The starting design is an 82-residue helical minibinder set against a DUF3168 domain-containing protein from Hyphomicrobiales. Its first and third helices lie across several target strands and an adjoining loop.

Target sequence: MDPVLELQGAIIQRLRSFPALVSLIGQRSYDNPPTNDQGQVSPSIFPYVSVGASSAQQANVDCIFADDIIFQLDVWSIEPAKKQMRDIANAVRLATRGWEPALASNALVTFDYWRTDYIQDGAINHASIRYTAIIEQP

Starting binder sequence: SEALRRLKEASRDARHAALKVVHRRQRGIDDGGRLEDDARRALRTYRDAFRAFRESSKDEAEVARLEERYRALTAAVERLLQ

On helix 1, Arg15 and Arg27 form salt bridges with target Glu136 and Asp68. Between them, Leu19 rests on a largely hydrophobic target patch, flanked by binder His16, Lys20, Val22 and His23. From helix 3, Leu73, Ala76 and Arg79 meet the target loop at Asp62 and Ile64.

All structures here are models, so every effect on binding is a prediction rather than a measurement. Each variant mutates the parent sequence, meaning the best binder so far.

## Variant 1

What does Arg15→Glu/Leu19→Ile/Ala76→Gly do? Arg15 touches target Ile64 and pairs with Glu136; Leu19 contacts target Ile64, Ala66, Val109, Ile134 and Glu136; Ala76 meets target Asp62.

Prediction: The combination is expected to reduce affinity sharply, and the binder cannot be placed reliably. Glu15 would put a negative charge beside target Glu136, a plausible cause, though the mutations are not separated.

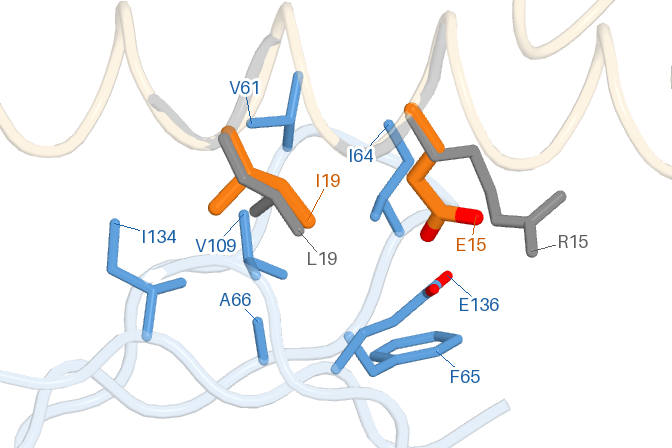
Leu19→Ile and Arg15→Glu are overlaid on the parent's pose near target Ile64, Val109 and Glu136, with old side chains gray, new ones orange and target residues blue. Only one of the repeated predictions is pictured each time, with dashes for its possible hydrogen bonds; the text follows the consensus of the predictions, so the two can differ.

## Variant 2

How does His16→Arg/Leu19→Ile/Leu73→Val fare? His16 touches target Val109 and hydrogen-bonds to Glu136, Leu19 covers the hydrophobic patch, and Leu73 leans on target Ile64.

Prediction: Expected affinity is essentially unchanged, and the parent stays. Arg16 contacts target Val109 and hydrogen-bonds to its backbone. Ile19 loses target Ile134, and Val73 only grazes the loop. Binder Leu80 gains target Val61, while Lys20 loses target Thr110. Gains and losses may cancel.

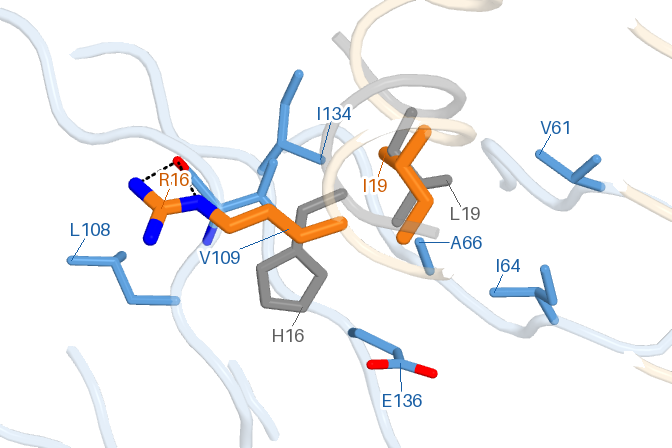
Leu19→Ile and His16→Arg are shown with target Ile64, Val109, Ile134 and Glu136.

## Variant 3

What follows from Leu19→Met/Gln26→Phe? Leu19 sits amid the hydrophobic patch, while Gln26 just brushes target Asp68.

Prediction: The pair is predicted to destabilize the complex severely, leaving no dependable binding arrangement. Flexible methionine may fit less snugly than leucine, and a bulky ring may sit poorly beside aspartate.

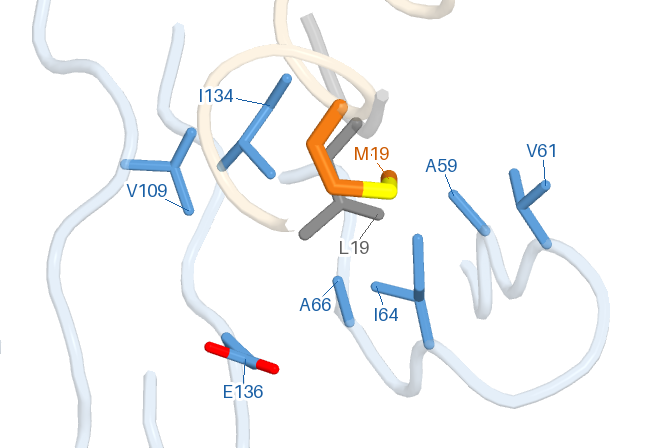
Leu19→Met is shown with target Ile64, Ala66, Val109 and Ile134.

## Variant 4

What happens with His16→Glu/Leu19→Gln? His16 hydrogen-bonds to target Glu136, and both original residues touch target Val109.

Prediction: Expected affinity falls steeply, and the binder's position becomes uncertain. Glu16 could repel target Glu136, while Gln19 would bring a polar amide onto a nonpolar surface. Either or both may be responsible.

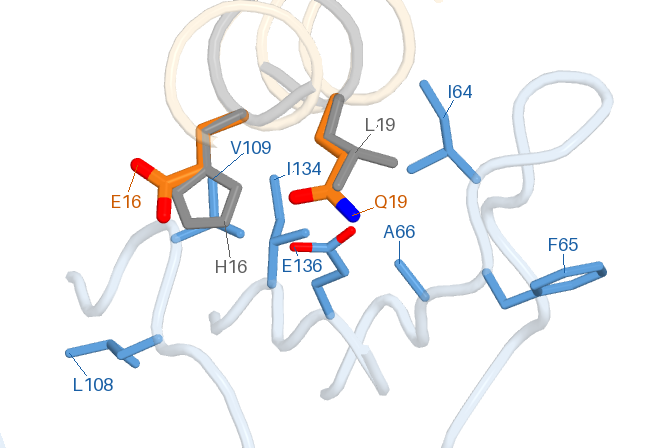
Leu19→Gln and His16→Glu are overlaid on the parent's pose near target Ile64, Val109 and Glu136.

## Variant 5

How does the complex respond to Arg15→Met/Leu73→Phe? Both original residues touch target Ile64, and Arg15 also pairs with target Glu136.

Prediction: Strong destabilization is predicted, with no trustworthy placement. Methionine keeps a long side chain but cannot form the salt bridge, and Phe73 might crowd the target loop.

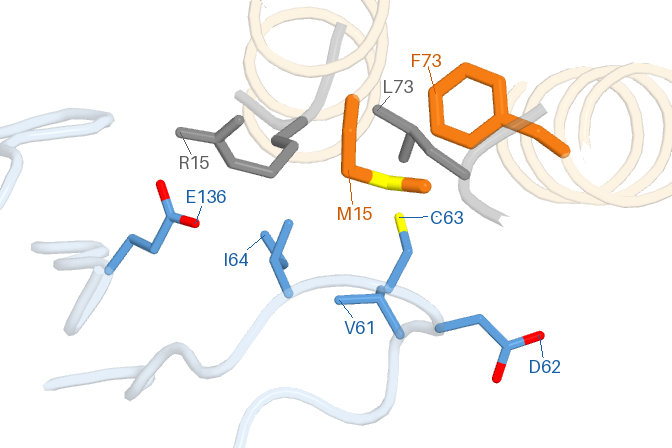
Arg15→Met and Leu73→Phe are shown with target Asp62, Ile64 and Glu136.

## Variant 6

What does Leu19→Met do alone? Leu19 lies among target Ile64, Ala66, Val109 and Ile134.

Prediction: It is expected to reduce affinity, and the docking is uncertain. Since isoleucine is tolerated in variant 2, the patch may prefer a compact, branched side chain. The loss is smaller than in variant 3, suggesting that Phe26 adds a cost there.

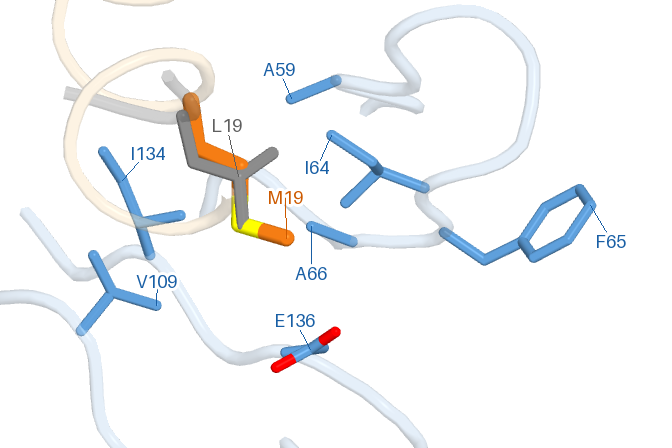
Leu19→Met is shown with target Ala59, Ile64, Ala66, Val109 and Ile134.

## Variant 7

What is the effect of Gln26→Phe/Leu73→Trp/Ala76→Lys? Gln26 skims target Asp68, while Leu73 and Ala76 contact target Ile64 and Asp62, respectively.

Prediction: Together they are predicted to destabilize the complex greatly, and no reliable arrangement emerges. Lys76 could in principle pair with target Asp62, but every replacement is larger, so crowding is plausible.

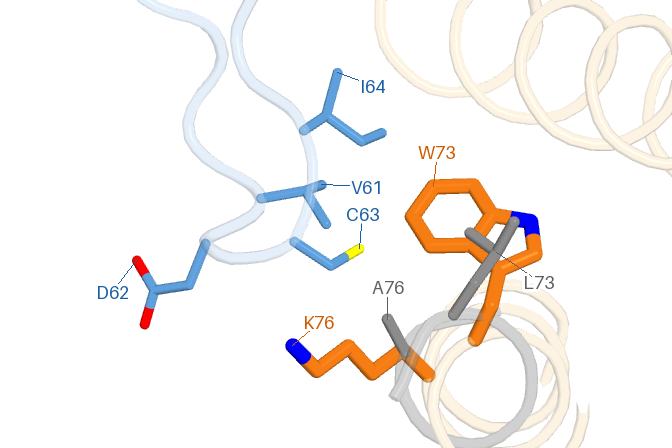
Leu73→Trp and Ala76→Lys are shown beside target Val61, Asp62, Cys63 and Ile64.

## Variant 8

What comes of Lys20→Thr? Lys20 lies against target Val109 and Thr110.

Prediction: The mutation is expected to reduce affinity. Thr20 scarcely reaches either partner, although binder Arg27 gains contact with target Thr132. Lysine's long hydrocarbon stem probably spans a gap that threonine cannot.

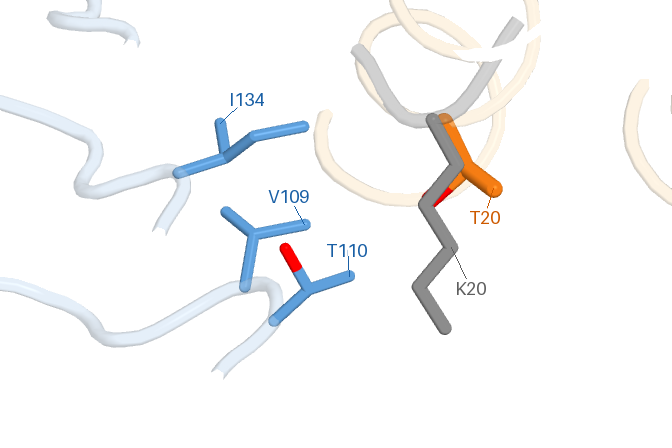
Lys20→Thr is shown with target Val109, Thr110 and Ile134.

## Variant 9

Where does Arg15→Leu/Lys20→Arg lead? Arg15 bridges to target Glu136, and Lys20 contacts target Val109 and Thr110.

Prediction: A large drop in affinity is expected, with the binding mode unresolved. Arg20 preserves length and charge, so losing the salt bridge at position 15 is the likelier cause, though it is not isolated.

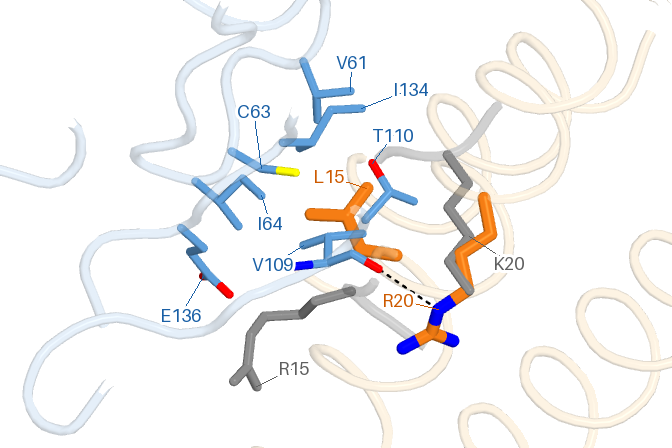
Arg15→Leu and Lys20→Arg are shown with target Ile64, Val109, Thr110 and Glu136.

## Variant 10

How does Arg24→Lys/Gln26→Leu/Arg79→Lys compare? Arg24 has no consistent partner, Gln26 grazes target Asp68, and Arg79 forms a salt bridge with target Asp62.

Prediction: This set is predicted to stabilize the complex and becomes the parent sequence. Leu26 rests against target Asp68, Lys24 makes no lasting contact, and Lys79 only brushes target Asp62. Binder Val22 and Leu80 gain target Ala59 and Val61, respectively. Closer packing may outweigh the lost salt bridge, but no single mutation can be credited.

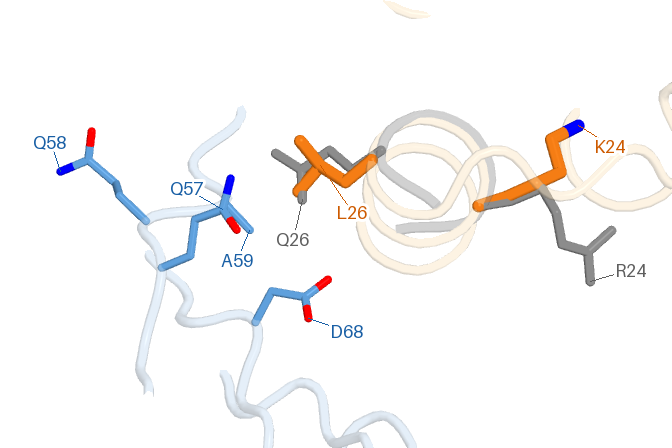
Gln26→Leu and Arg24→Lys are shown with target Gln57, Gln58, Ala59 and Asp68.

## Variant 11

What does Leu26→Lys change? Leu26 currently contacts target Asp68.

Prediction: Expected affinity stays about level, so Leu26 remains. Lys26 forms a salt bridge with target Asp68, and binder His16 settles against target Glu136. However, binder His23 loses its hydrogen bond to target Asp68, while binder Val22 and Arg27 lose target Ala59 and Ile70. The new charge pair seems only to offset these losses.

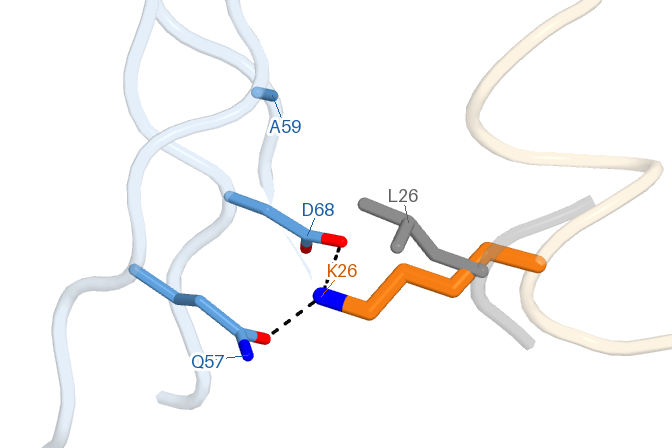
Leu26→Lys is shown with target Gln57, Ala59 and Asp68.

## Variant 12

What is the result of His16→Met? His16 touches target Val109 and hydrogen-bonds to target Glu136.

Prediction: The mutation is predicted to destabilize the complex. Met16 keeps the Val109 contact but cannot make the hydrogen bond, and binder His23 also loses its bond to target Asp68. Methionine apparently supplies nothing in exchange.

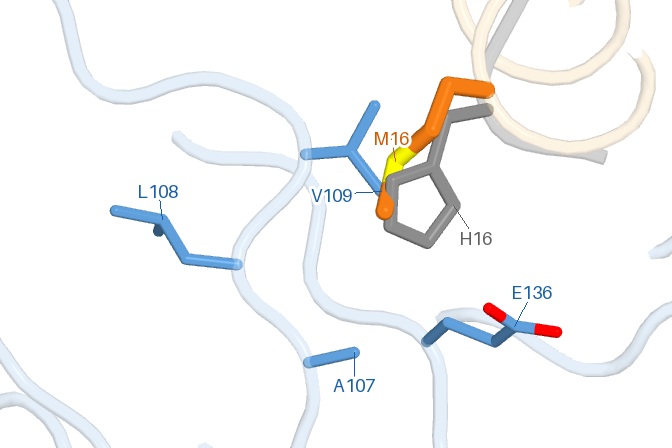
His16→Met is shown with target Ala107, Leu108, Val109 and Glu136.

## Variant 13

How does Arg15→His affect binding? Arg15 lies along target Ile64 and pairs with target Glu136.

Prediction: This single change is expected to reduce affinity drastically, and the binder has no dependable placement. Shorter and mostly uncharged, histidine probably cannot replace the salt bridge. This fits the losses in every earlier variant lacking Arg15.

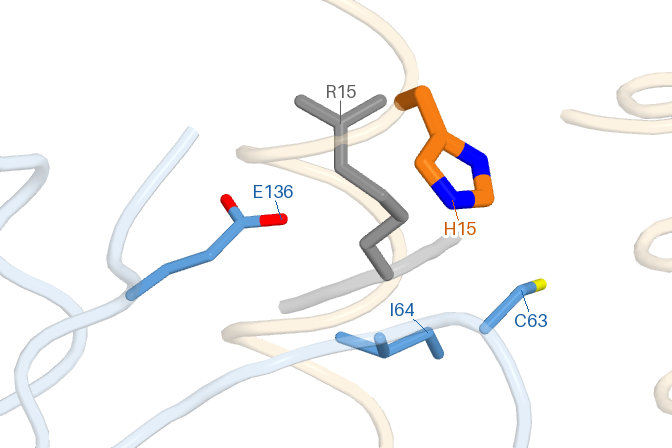
Arg15→His is overlaid on the parent's pose beside target Cys63, Ile64 and Glu136.

## Variant 14

What about His23→Val? His23 hydrogen-bonds to target Asp68 and touches target Thr132 and Ile134.

Prediction: Valine is expected to enhance affinity and joins the parent sequence. It nestles against target Asp68 and Ile134. Binder Leu26 shifts from target Asp68 to Ala59, and binder Arg27 trades target Ile70 for Thr132. A small nonpolar side chain may seat the helix well enough to outweigh the hydrogen bond.

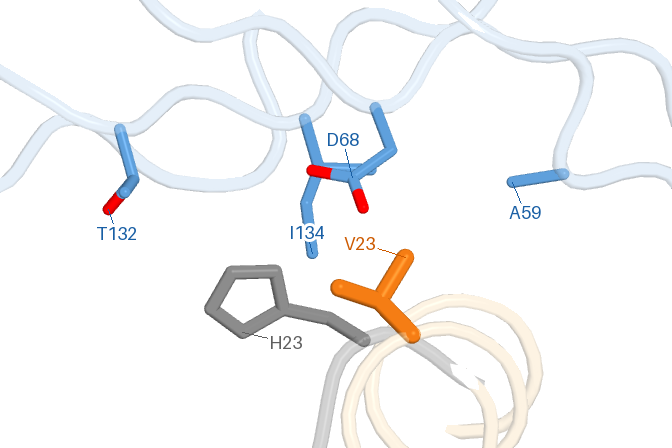
His23→Val is shown with target Ala59, Asp68, Thr132 and Ile134.

## Variant 15

What does His16→Phe/Leu26→Asn bring? His16 contacts target Val109 and hydrogen-bonds to Glu136, while Leu26 now touches target Ala59.

Prediction: The pair is predicted to stabilize the complex, and both mutations carry forward. Phe16 gives up the hydrogen bond but spreads across target Ala107, Leu108 and Val109. Asn26 only skims target Gln57, Gln58 and Ala59. The ring's broader coverage, which Met16 lacks, is a plausible reason, though Asn26 may contribute.

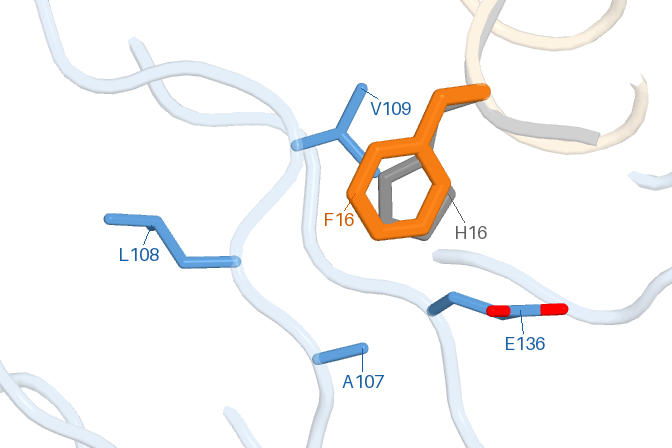
His16→Phe is shown with target Ala107, Leu108, Val109 and Glu136.

## Variant 16

How does Arg15→His/Lys20→Asp/Arg27→His behave? Arg15 and Arg27 pair with target Glu136 and Asp68, Arg27 also touches target Thr132, and Lys20 meets target Val109 and Thr110.

Prediction: Severe destabilization is predicted, and the binder cannot be positioned with confidence. Both salt-bridging arginines are gone, and position 20 is shorter and acidic. His15 alone causes a large loss in variant 13, so the others' share is unknown.

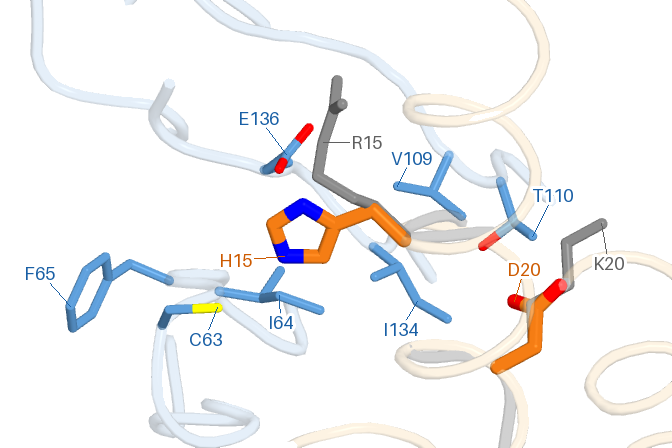
Arg15→His and Lys20→Asp are overlaid on the parent's pose near target Ile64, Val109, Thr110 and Glu136.

## What the target wants

The best design is variant 15, which differs from the start by His16→Phe/His23→Val/Arg24→Lys/Gln26→Asn/Arg79→Lys. Its interface is modeled with confidence, and its predicted affinity is far higher than the starting design's.

Final binder sequence: SEALRRLKEASRDARFAALKVVVKRNRGIDDGGRLEDDARRALRTYRDAFRAFRESSKDEAEVARLEERYRALTAAVEKLLQ

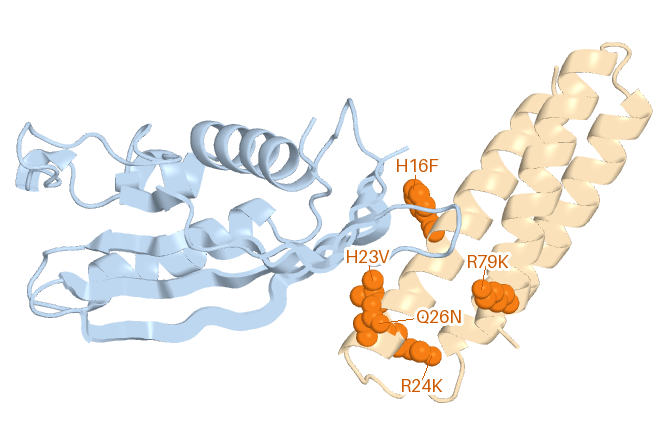
The final complex is shown with the target pale blue, the binder pale orange and side chains that differ from the start as orange spheres.

The predictions favor a first helix with a nonpolar middle between two arginines. Arg15, paired with target Glu136, has the strongest support. Arg27 keeps its salt bridge to target Asp68, but is never tested alone.

Between them, the models favor a branched hydrophobic residue at 19 against target Ile64 and Ala66, a long side chain at 20 reaching target Val109 and Thr110, and valine at 23 against target Ile134. Phenylalanine at 16 appears to suit the target strand from Ala107 to Val109, and Val22 covers target Ala59 and Val61. Position 26 accepts leucine, lysine or asparagine. On helix 3, Leu73 and Ala76 meet the target loop, and the salt bridge from position 79 appears dispensable.

The predictions argue against replacing Arg15, shortening Lys20, or placing methionine at 16 or 19. On weaker evidence from combined mutations, they also disfavor acidic residues near target Glu136, a polar residue at 19, and aromatic bulk at 26 or 73.